Interviewer: The target is a bacterial protein, the sulfur carrier subunit of molybdopterin synthase from Pseudomonadota. The site combines a helix and loops near its N-terminus with neighbouring strands, and the binder is an antibody Fv.

The target sequence is: MKVSVRLFGALSEYADPPQLELEVADGARIAEVRAGLRERLLATSPGFKEGLLRVSAFADSRRVLRDEDPVPGDGQLAILPPVSGG

The starting design is: VH: QVQLVQSGAEVKKPGSSVKVSCKASGGSSGYGSIHWVRQAPGQGLEWMGIILTPVGTAYYNQRFKGRVTITADESTSTAYMELSSLRSEDTAVYYCARRNPSNYFNSGFAVWGQGTLVTVSS VL: DIVMTQTPLSLSVTPGQPASISCRSSQSLLESLNFNSLHWYLQKPGQSPQLLIYEATNRASGVPDRFSGSGSGTDFTLKISRVEAEDVGVYYCMQWVQSPTTFGQGTKLEIK

In silico complex, binder last:
């Protein structure tokens, strides 16, 4: 299934425009999306610090999602890094 | 909070090149992505390209492919746009702009430089 | 490229009267989570553009509440409930759902 991920905050500095499409298996969990996003960001930005991705939360239109949660049926996601002073 | 200050106006001959600087101050360094937008006299706004930081990769509007080079210098928080093989139709005000990274949801260009007039004439 | 079409291209407004500017995109600007990557700028005479509205409906910091944005998908509107002399300039809509980012051709607002 196709998943569209909008990148926010510091993560928005890694793509133009600041969203990415990923392909994941039907019935995938958020953990698989995080892994796919990691691969994409490392491929284009070798110095990318994986810690930022690890501490960032995925969300759909209703709530923050955990890695164990299923990918929403519409494939629409955002990723939110921790809010810091800048 | 963040300010973008550009280099001064330039007068150039056709066939030459120009390099405009954009220095970030008053907040984050030049690590926010920097967009370049130009405006010919009496005309609208035209996006030229972006440099993504911390990636260091630039992306360009295809209509400028081969003539525009966008770079950044981390140590001085300064981005640069170089336009080569200048023509009279390149006469324009050149702006740098960026988003405000402190506001998660604001993807608009919240901060603009003051603009740099580049005049191309014989 | 996504074409952004503004109407009208110019308008003359008596101070205190409302104004409305339309922006239409050639493709949907809807993104994940129902965000619309549509932004409005004002360029006052002799100045750099300034952000007024981001993501179709949100006022940027310091923008008076007489400015409002609405719309979704391909049709968007900027409204000024009561035009003031300081509102003179050229208004642009912009999309960043697809590279290259593109602007509307602009709407010049004048005071009558």
């Amino acid at each position: 299934m196709k998943v569209s991920v909008r990148l926010f905050g510091a993560l928005s500095e890694y793509a133009d425009p600041p969203q990415l499409e990923l392909e994941v298996a039907d019935g995938a969990r958020i953990a698989e999306v995080r892994a796919g996003l990691r691969e994409r960001l490392l491929a284009t930005s070798p110095g990318f610090k994986e810690g930022l991705l690890r501490v960032s939360a995925f969300a759909d239109s209703r709530r923050v999602l955990r890695d164990e949660d299923p990918v929403p049926g519409d494939g629409q996601l955002a990723i939110l890094p921790p809010v810091s002073g800048g | 909070q963040v300010q973008l200050v550009q280099s001064g106006a330039e007068v150039k001959k056709p066939g030459s090149s120009v390099k405009v600087s954009c220095k970030a101050s008053g907040g984050s360094s030049g690590y926010g992505s920097i967009h370049w937008v130009r405006q010919a006299p009496g005309q609208g706004l035209e996006w030229m390209g972006i440099i993504l930081t911390p990636v260091g990769t630039a992306y360009y509007n295809q209509r400028f492919k081969g003539r525009v080079t966008i770079t950044a210098d981390e140590s001085t928080s300064t981005a640069y746009m170089e336009l080569s093989s200048l023509r009279s139709e390149d006469t324009a005000v050149y702006y740098c702009a960026r988003r405000n990274p402190s506001n998660y949801f604001n993807s608009g260009f919240a901060v603009w430089g003051q603009g740099t007039l580049v005049t191309v004439s014989s | 490229d996504i074409v952004m079409t503004q109407t009208p291209l110019s308008l003359s407004v008596t101070p205190g009267q409302p104004a409305s500017i339309s922006c239409r995109s050639s493709q949907s600007l809807l993104e994940s989570l129902n965000f619309n990557s549509l932004h409005w700028y004002l360029q006052k005479p002799g100045q750099s553009p300034q952000l007024l509205i981001y993501e179709a409906t949100n006022r940027a910091s310091g923008v008076p509440d007489r400015f409002s944005g609405s719309g979704s998908g391909t049709d968007f509107t900027l409204k000024i409930s009561r035009v003031e002399a300081e509102d003179v300039g050229v208004y642009y809509c912009m999309q960043w759902v697809q590279s290259p980012t593109t602007f509307g051709q602009g709407t010049k607002l004048e005071i009558k």

Designer: All structures and outcomes here are computed predictions, not measurements. Numbering runs sequentially along each chain. Binder residues carry HC for heavy chain or LC for light chain; unprefixed residues are the target's.

Interviewer: HC V55 rests against Y14. What does HC V55I do?

Designer: It is predicted to be harmless, and the starting design remains our baseline, the best so far. Isoleucine keeps Y14 and reaches T44 and S45, without evident benefit.

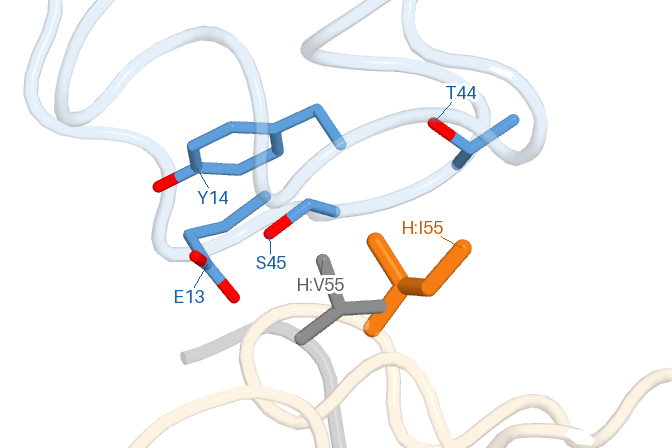
HC V55I near Y14, T44 and S45, with the old side chain gray, the new one orange and target residues blue. These views use one predicted model apiece and draw its polar contacts as dashes; the text follows the consensus of the predictions, so the two can differ.

Interviewer: HC S102 has no steady target contact, while LC W96 hydrogen-bonds to D16 and covers P17 and P18. How about HC S102N with LC W96V?

Designer: The pair is predicted to be harmless, leaving the baseline unchanged. Asparagine finds no steady partner, valine only grazes that loop, and HC L52 and LC S99 lose D16. The contacts don't explain this tolerance.

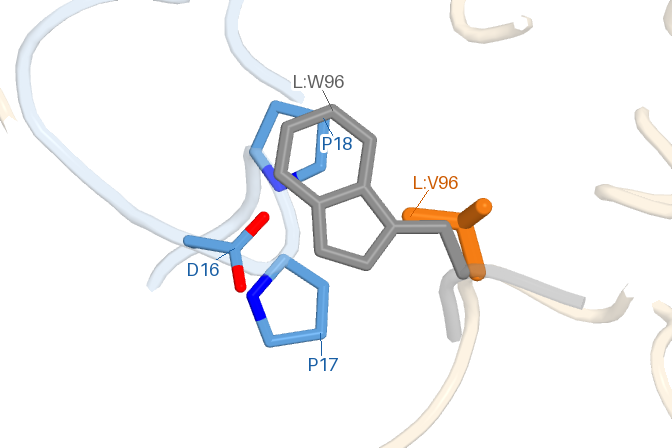
LC W96V beside D16, P17 and P18.

Interviewer: HC S33 hydrogen-bonds to E13, and HC Y59 lies against D16. What about HC S33Y with HC Y59H?

Designer: That is predicted to be very harmful, and the binder has no reliable placement. Tyrosine may be too bulky beside E13, though either mutation could be responsible.

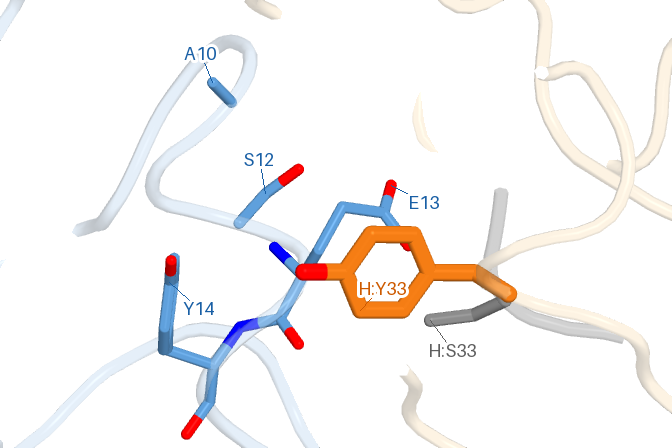
HC S33Y overlaid on the baseline pose, near S12, E13 and Y14.

Interviewer: LC F35 touches F8, and LC S99 hydrogen-bonds to D16. What happens with LC F35Q and LC S99W?

Designer: This mutant is predicted to be harmful. Its position on the target is uncertain. Glutamine may be a poorer partner for the F8 ring, or tryptophan may crowd D16.

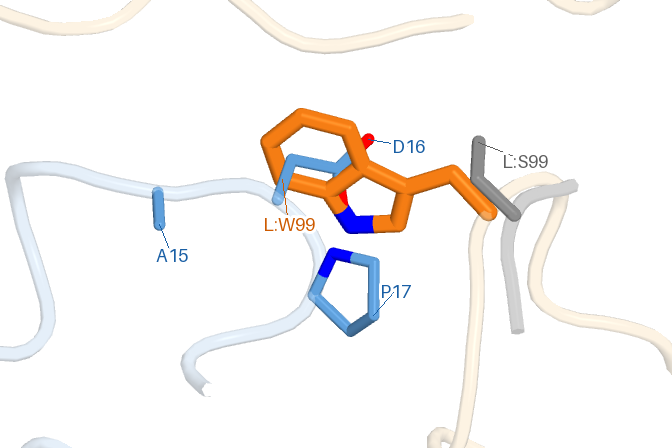
LC S99W overlaid on the baseline pose, near A15, D16 and P17.

Interviewer: HC L52 contacts A15 and D16, while LC L33 meets D60, S61 and A78. And HC L52R with LC L33T?

Designer: Together they are predicted to be very harmful, with no dependable structure to inspect. Both replace leucine with something more polar, so hydrophobic packing could suffer at either spot.

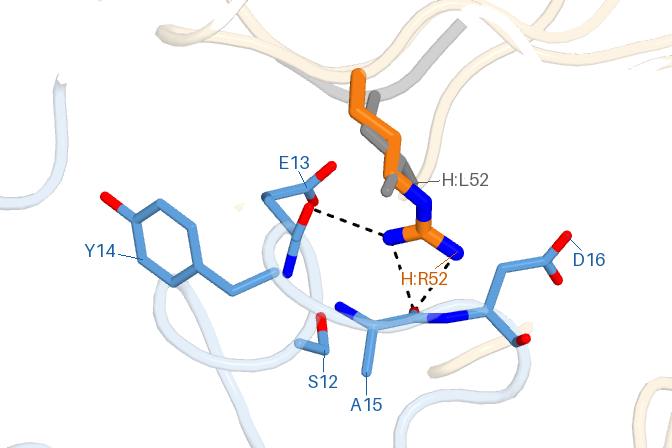
HC L52R beside the target stretch from S12 to D16.

Interviewer: LC E31 forms a salt bridge with R6, and LC V97 brushes P17. What do LC E31Y and LC V97Y do?

Designer: They are predicted to be helpful, and both enter the baseline. LC Y31 lies against R6, while LC Y97 still only skims P17. HC R98 gains a salt bridge to E13, and HC L52 and LC S99 lose D16. An aromatic ring can pair well with arginine's flat, charged group, which may contribute, but neither mutation is isolated.

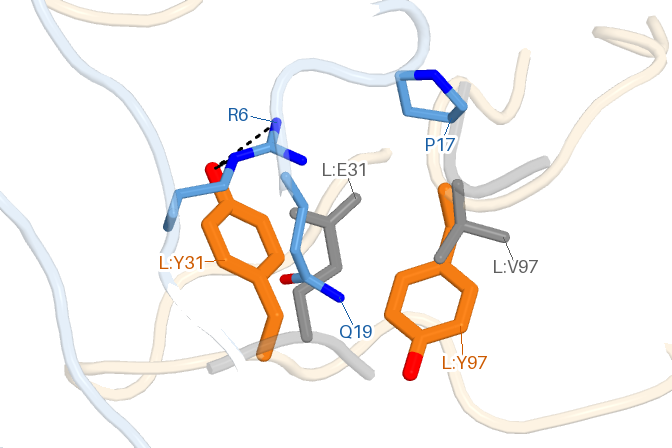
LC E31Y and LC V97Y with R6, P17 and Q19.

Interviewer: HC S33 hydrogen-bonds to E13, while HC R99 salt-bridges it and hydrogen-bonds to S12. What about HC S33H with HC R99N?

Designer: The prediction is very harmful, and no clear binding arrangement emerges. Asparagine removes a positive charge and histidine adds bulk, so either could disturb the fit around E13.

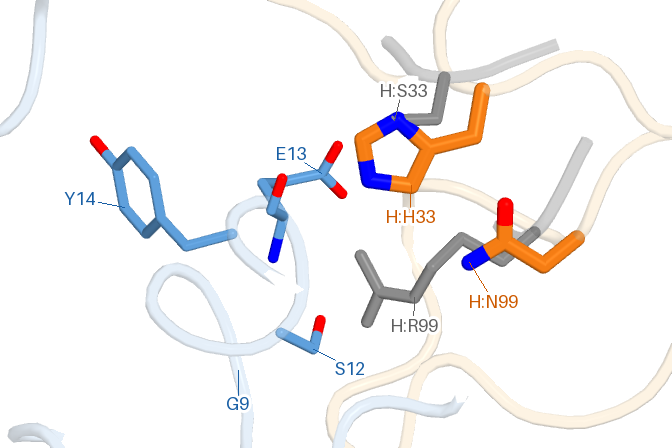
HC S33H and HC R99N around G9, S12 and E13.

Interviewer: HC Y104 touches F8, G9, L80, P81 and V83, with hydrogen bonds to the G9 and P81 backbones. LC S32 hydrogen-bonds to Q76 and L77. How do HC Y104I and LC S32A fare?

Designer: This pair is predicted to be helpful and is carried forward. Isoleucine keeps the G9 backbone bond and touches P81, while alanine sits against L77 and A78. HC F105 gains L80, LC L33 gains F8 and HC Y59 meets D16, though HC R98 loses its salt bridge. Smaller side chains may let their hydrophobic neighbours settle closer.

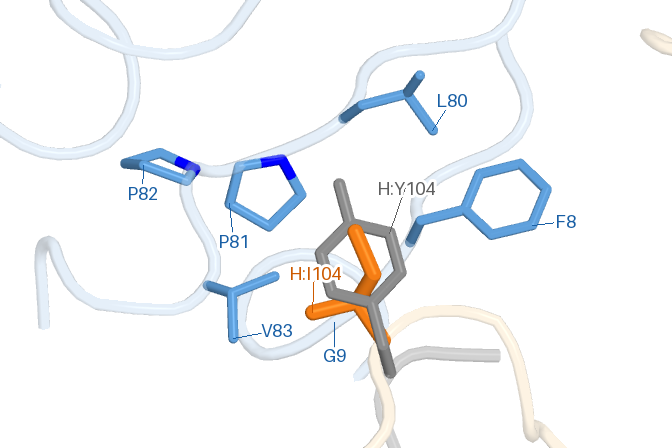
HC Y104I among F8, G9, L80, P81 and V83.

Interviewer: HC Y59 now touches D16, and HC R99 meets G9 and salt-bridges E13. What of HC Y59F with HC R99S?

Designer: It is predicted to be very harmful, leaving the pose unresolved. Phenylalanine removes only a hydroxyl, so I suspect the missing arginine more.

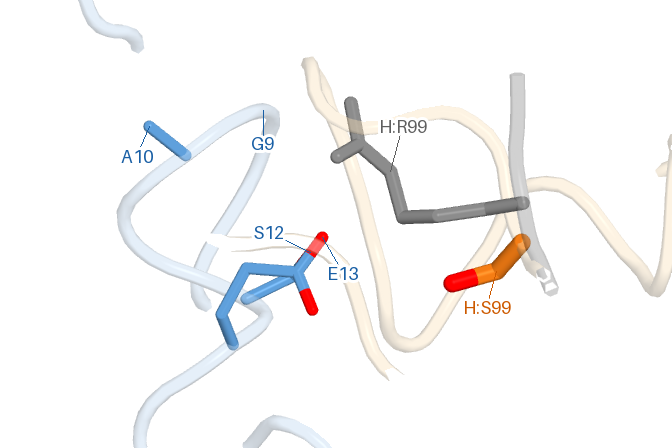
HC R99S overlaid on the baseline pose, near G9, S12 and E13.

Interviewer: HC L52 rests on A15 in this baseline. What does HC L52R do alone?

Designer: Alone, it is predicted to be very harmful. Arginine hydrogen-bonds to the E13 and Y14 backbones, but HC P54 loses its packing there and HC I104 loses its G9 bond. The long, charged side chain seems to gain its bonds by unsettling the surrounding fit.

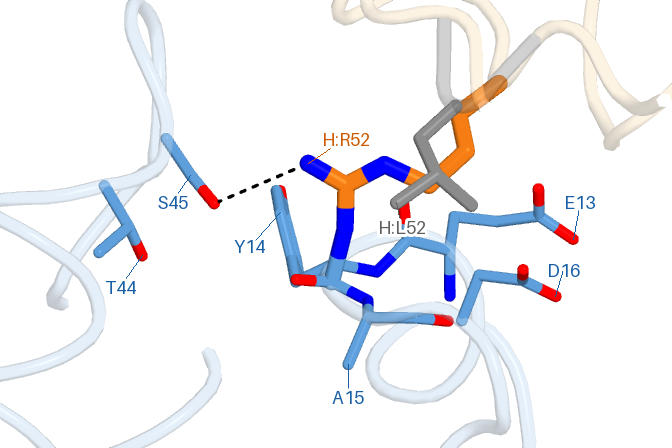
HC L52R near E13, Y14, A15 and D16.

Interviewer: HC V55 touches Y14, and HC R99 still engages G9 and E13. What about HC V55A with HC R99F?

Designer: These are predicted to be very harmful, with no trustworthy pose. Phenylalanine offers bulk but no charge for E13, a plausible cause, although trimming the valine may also matter.

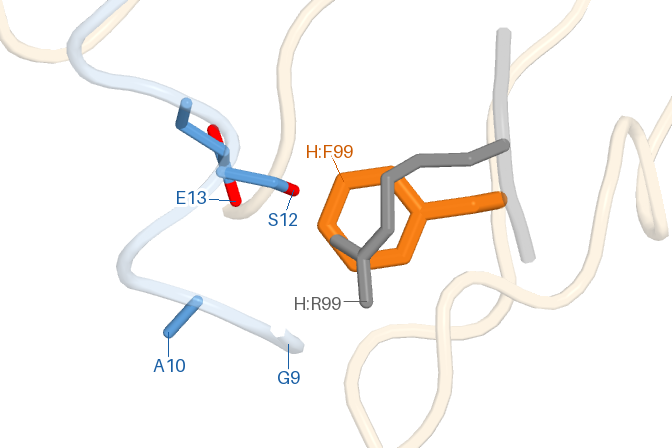
HC R99F beside G9, A10, S12 and E13.

Interviewer: LC Y31 lies against R6 and F8, and LC S99 hydrogen-bonds to D16. How does LC Y31E with LC S99H compare?

Designer: It is predicted to be harmful. LC E31 and LC E55 both salt-bridge R6, but the contact from LC 31 to F8 goes, as do hydrogen bonds to R6 from LC S37 and LC W96. Histidine touches P17 instead of D16. This fits a preference for tyrosine at LC 31, though again a second mutation clouds the comparison.

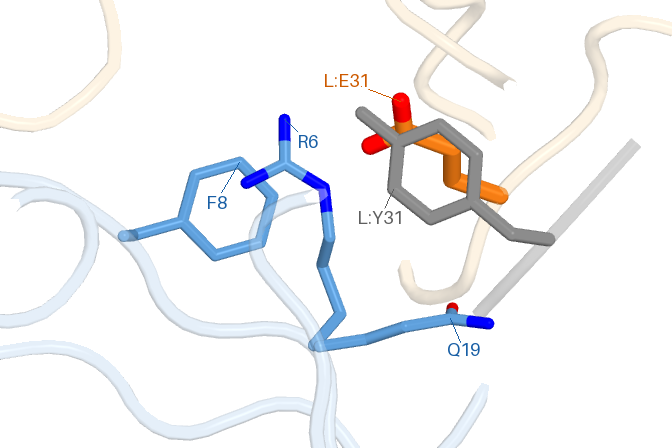
LC Y31E with R6, F8 and Q19.

Interviewer: LC W96 spans D16, P17 and P18 and hydrogen-bonds to R6 and D16. And LC W96R?

Designer: That mutation is predicted to be harmless, and the baseline keeps tryptophan. Arginine salt-bridges D16 and touches P18, perhaps offsetting the loss of D16 by HC Y59 and LC S99, and of L80 by HC F105.

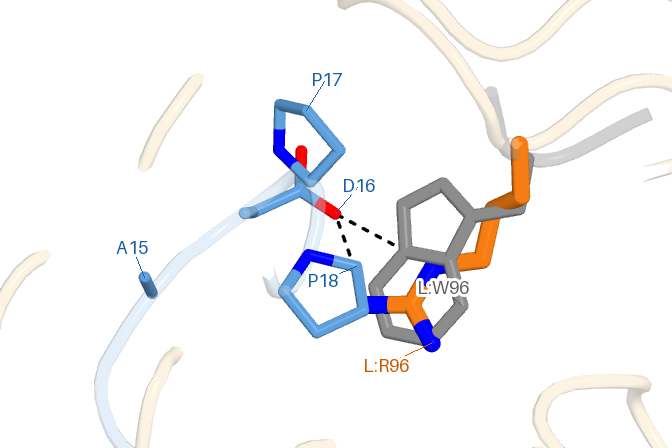
LC W96R beside D16, P17 and P18.

Interviewer: HC S107 makes no lasting contact with the target. What does HC S107H do?

Designer: It is predicted to be helpful and joins the baseline. Histidine hydrogen-bonds to the L7 backbone and nestles against F8 and P18. It probably fills space that serine cannot reach, and as the only mutation it earns the credit.

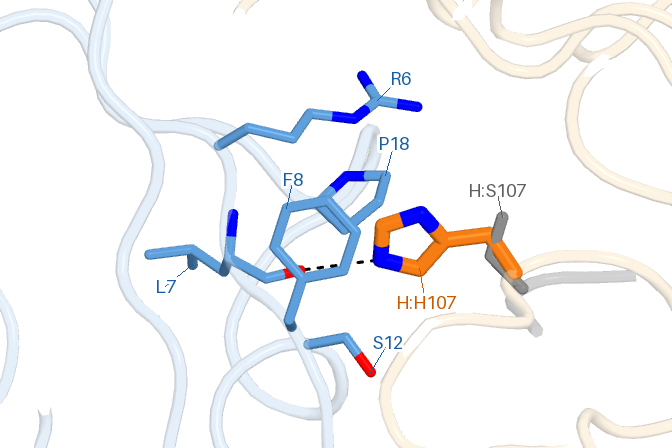
HC S107H near L7, F8 and P18.

Interviewer: HC I50 touches D16, while HC R99 contacts G9, S12 and E13. What about HC I50Q with HC R99S?

Designer: The combination is predicted to be very harmful, and its placement is unclear. Every mutant lacking HC R99 fares similarly, which points to the E13 salt bridge, although each carries another mutation.

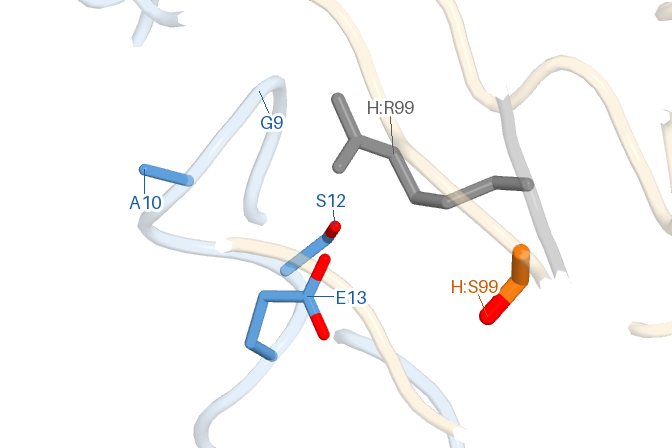
HC R99S overlaid on the baseline pose, beside G9, A10, S12 and E13.

Interviewer: HC I50 sits against D16, and HC P54 meets E13 and Y14, with a backbone hydrogen bond to S45. How do HC I50H and HC P54V fare?

Designer: They are predicted to be very harmful. Histidine hydrogen-bonds to D16 and valine keeps E13 and Y14, but the S45 bond disappears. HC L52 gains Y14 and HC H107 gains R6, while hydrogen bonds from HC S33 to E13 and LC W96 to D16 vanish. Losing proline's rigidity or accommodating histidine may shift the loop.

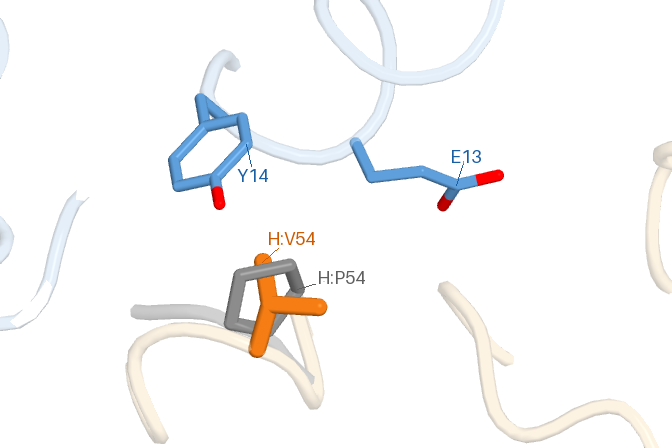
HC P54V beside E13 and Y14.

Interviewer: Which design ranks highest overall?

Designer: The one carrying HC Y104I, HC S107H, LC E31Y, LC S32A and LC V97Y, which is predicted to be far better than the start.

Its sequence is: VH: QVQLVQSGAEVKKPGSSVKVSCKASGGSSGYGSIHWVRQAPGQGLEWMGIILTPVGTAYYNQRFKGRVTITADESTSTAYMELSSLRSEDTAVYYCARRNPSNIFNHGFAVWGQGTLVTVSS VL: DIVMTQTPLSLSVTPGQPASISCRSSQSLLYALNFNSLHWYLQKPGQSPQLLIYEATNRASGVPDRFSGSGSGTDFTLKISRVEAEDVGVYYCMQWYQSPTTFGQGTKLEIK

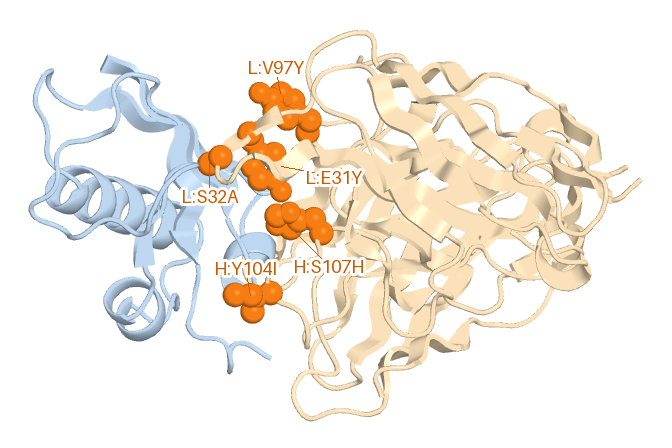
The whole final complex, with the target pale blue, the binder pale orange and side chains that differ from the start as orange spheres.

Interviewer: What does this target want from a binder?

Designer: The predictions favor small, polar HC S33 and positive HC R99 at E13, with nonpolar HC I50, HC L52 and HC P54 along E13 to D16. Around F8 they favor hydrophobic cover from HC F105, LC L33 and LC F35, plus aromatic LC Y31 against R6. HC H107 and HC I104 supply hydrogen bonds to the target backbone, and small LC A32 fits beside L77 and A78. HC 55 tolerates isoleucine, and LC 96 tolerates valine or arginine.

The predictions argue against arginine at HC 52 and, on the evidence of paired mutations, against bulk at HC 33 or LC 99, removing HC R99, or changing HC I50 and HC P54 together. They also disfavor adding a hydrogen bond or salt bridge at the expense of the fit around E13 and F8.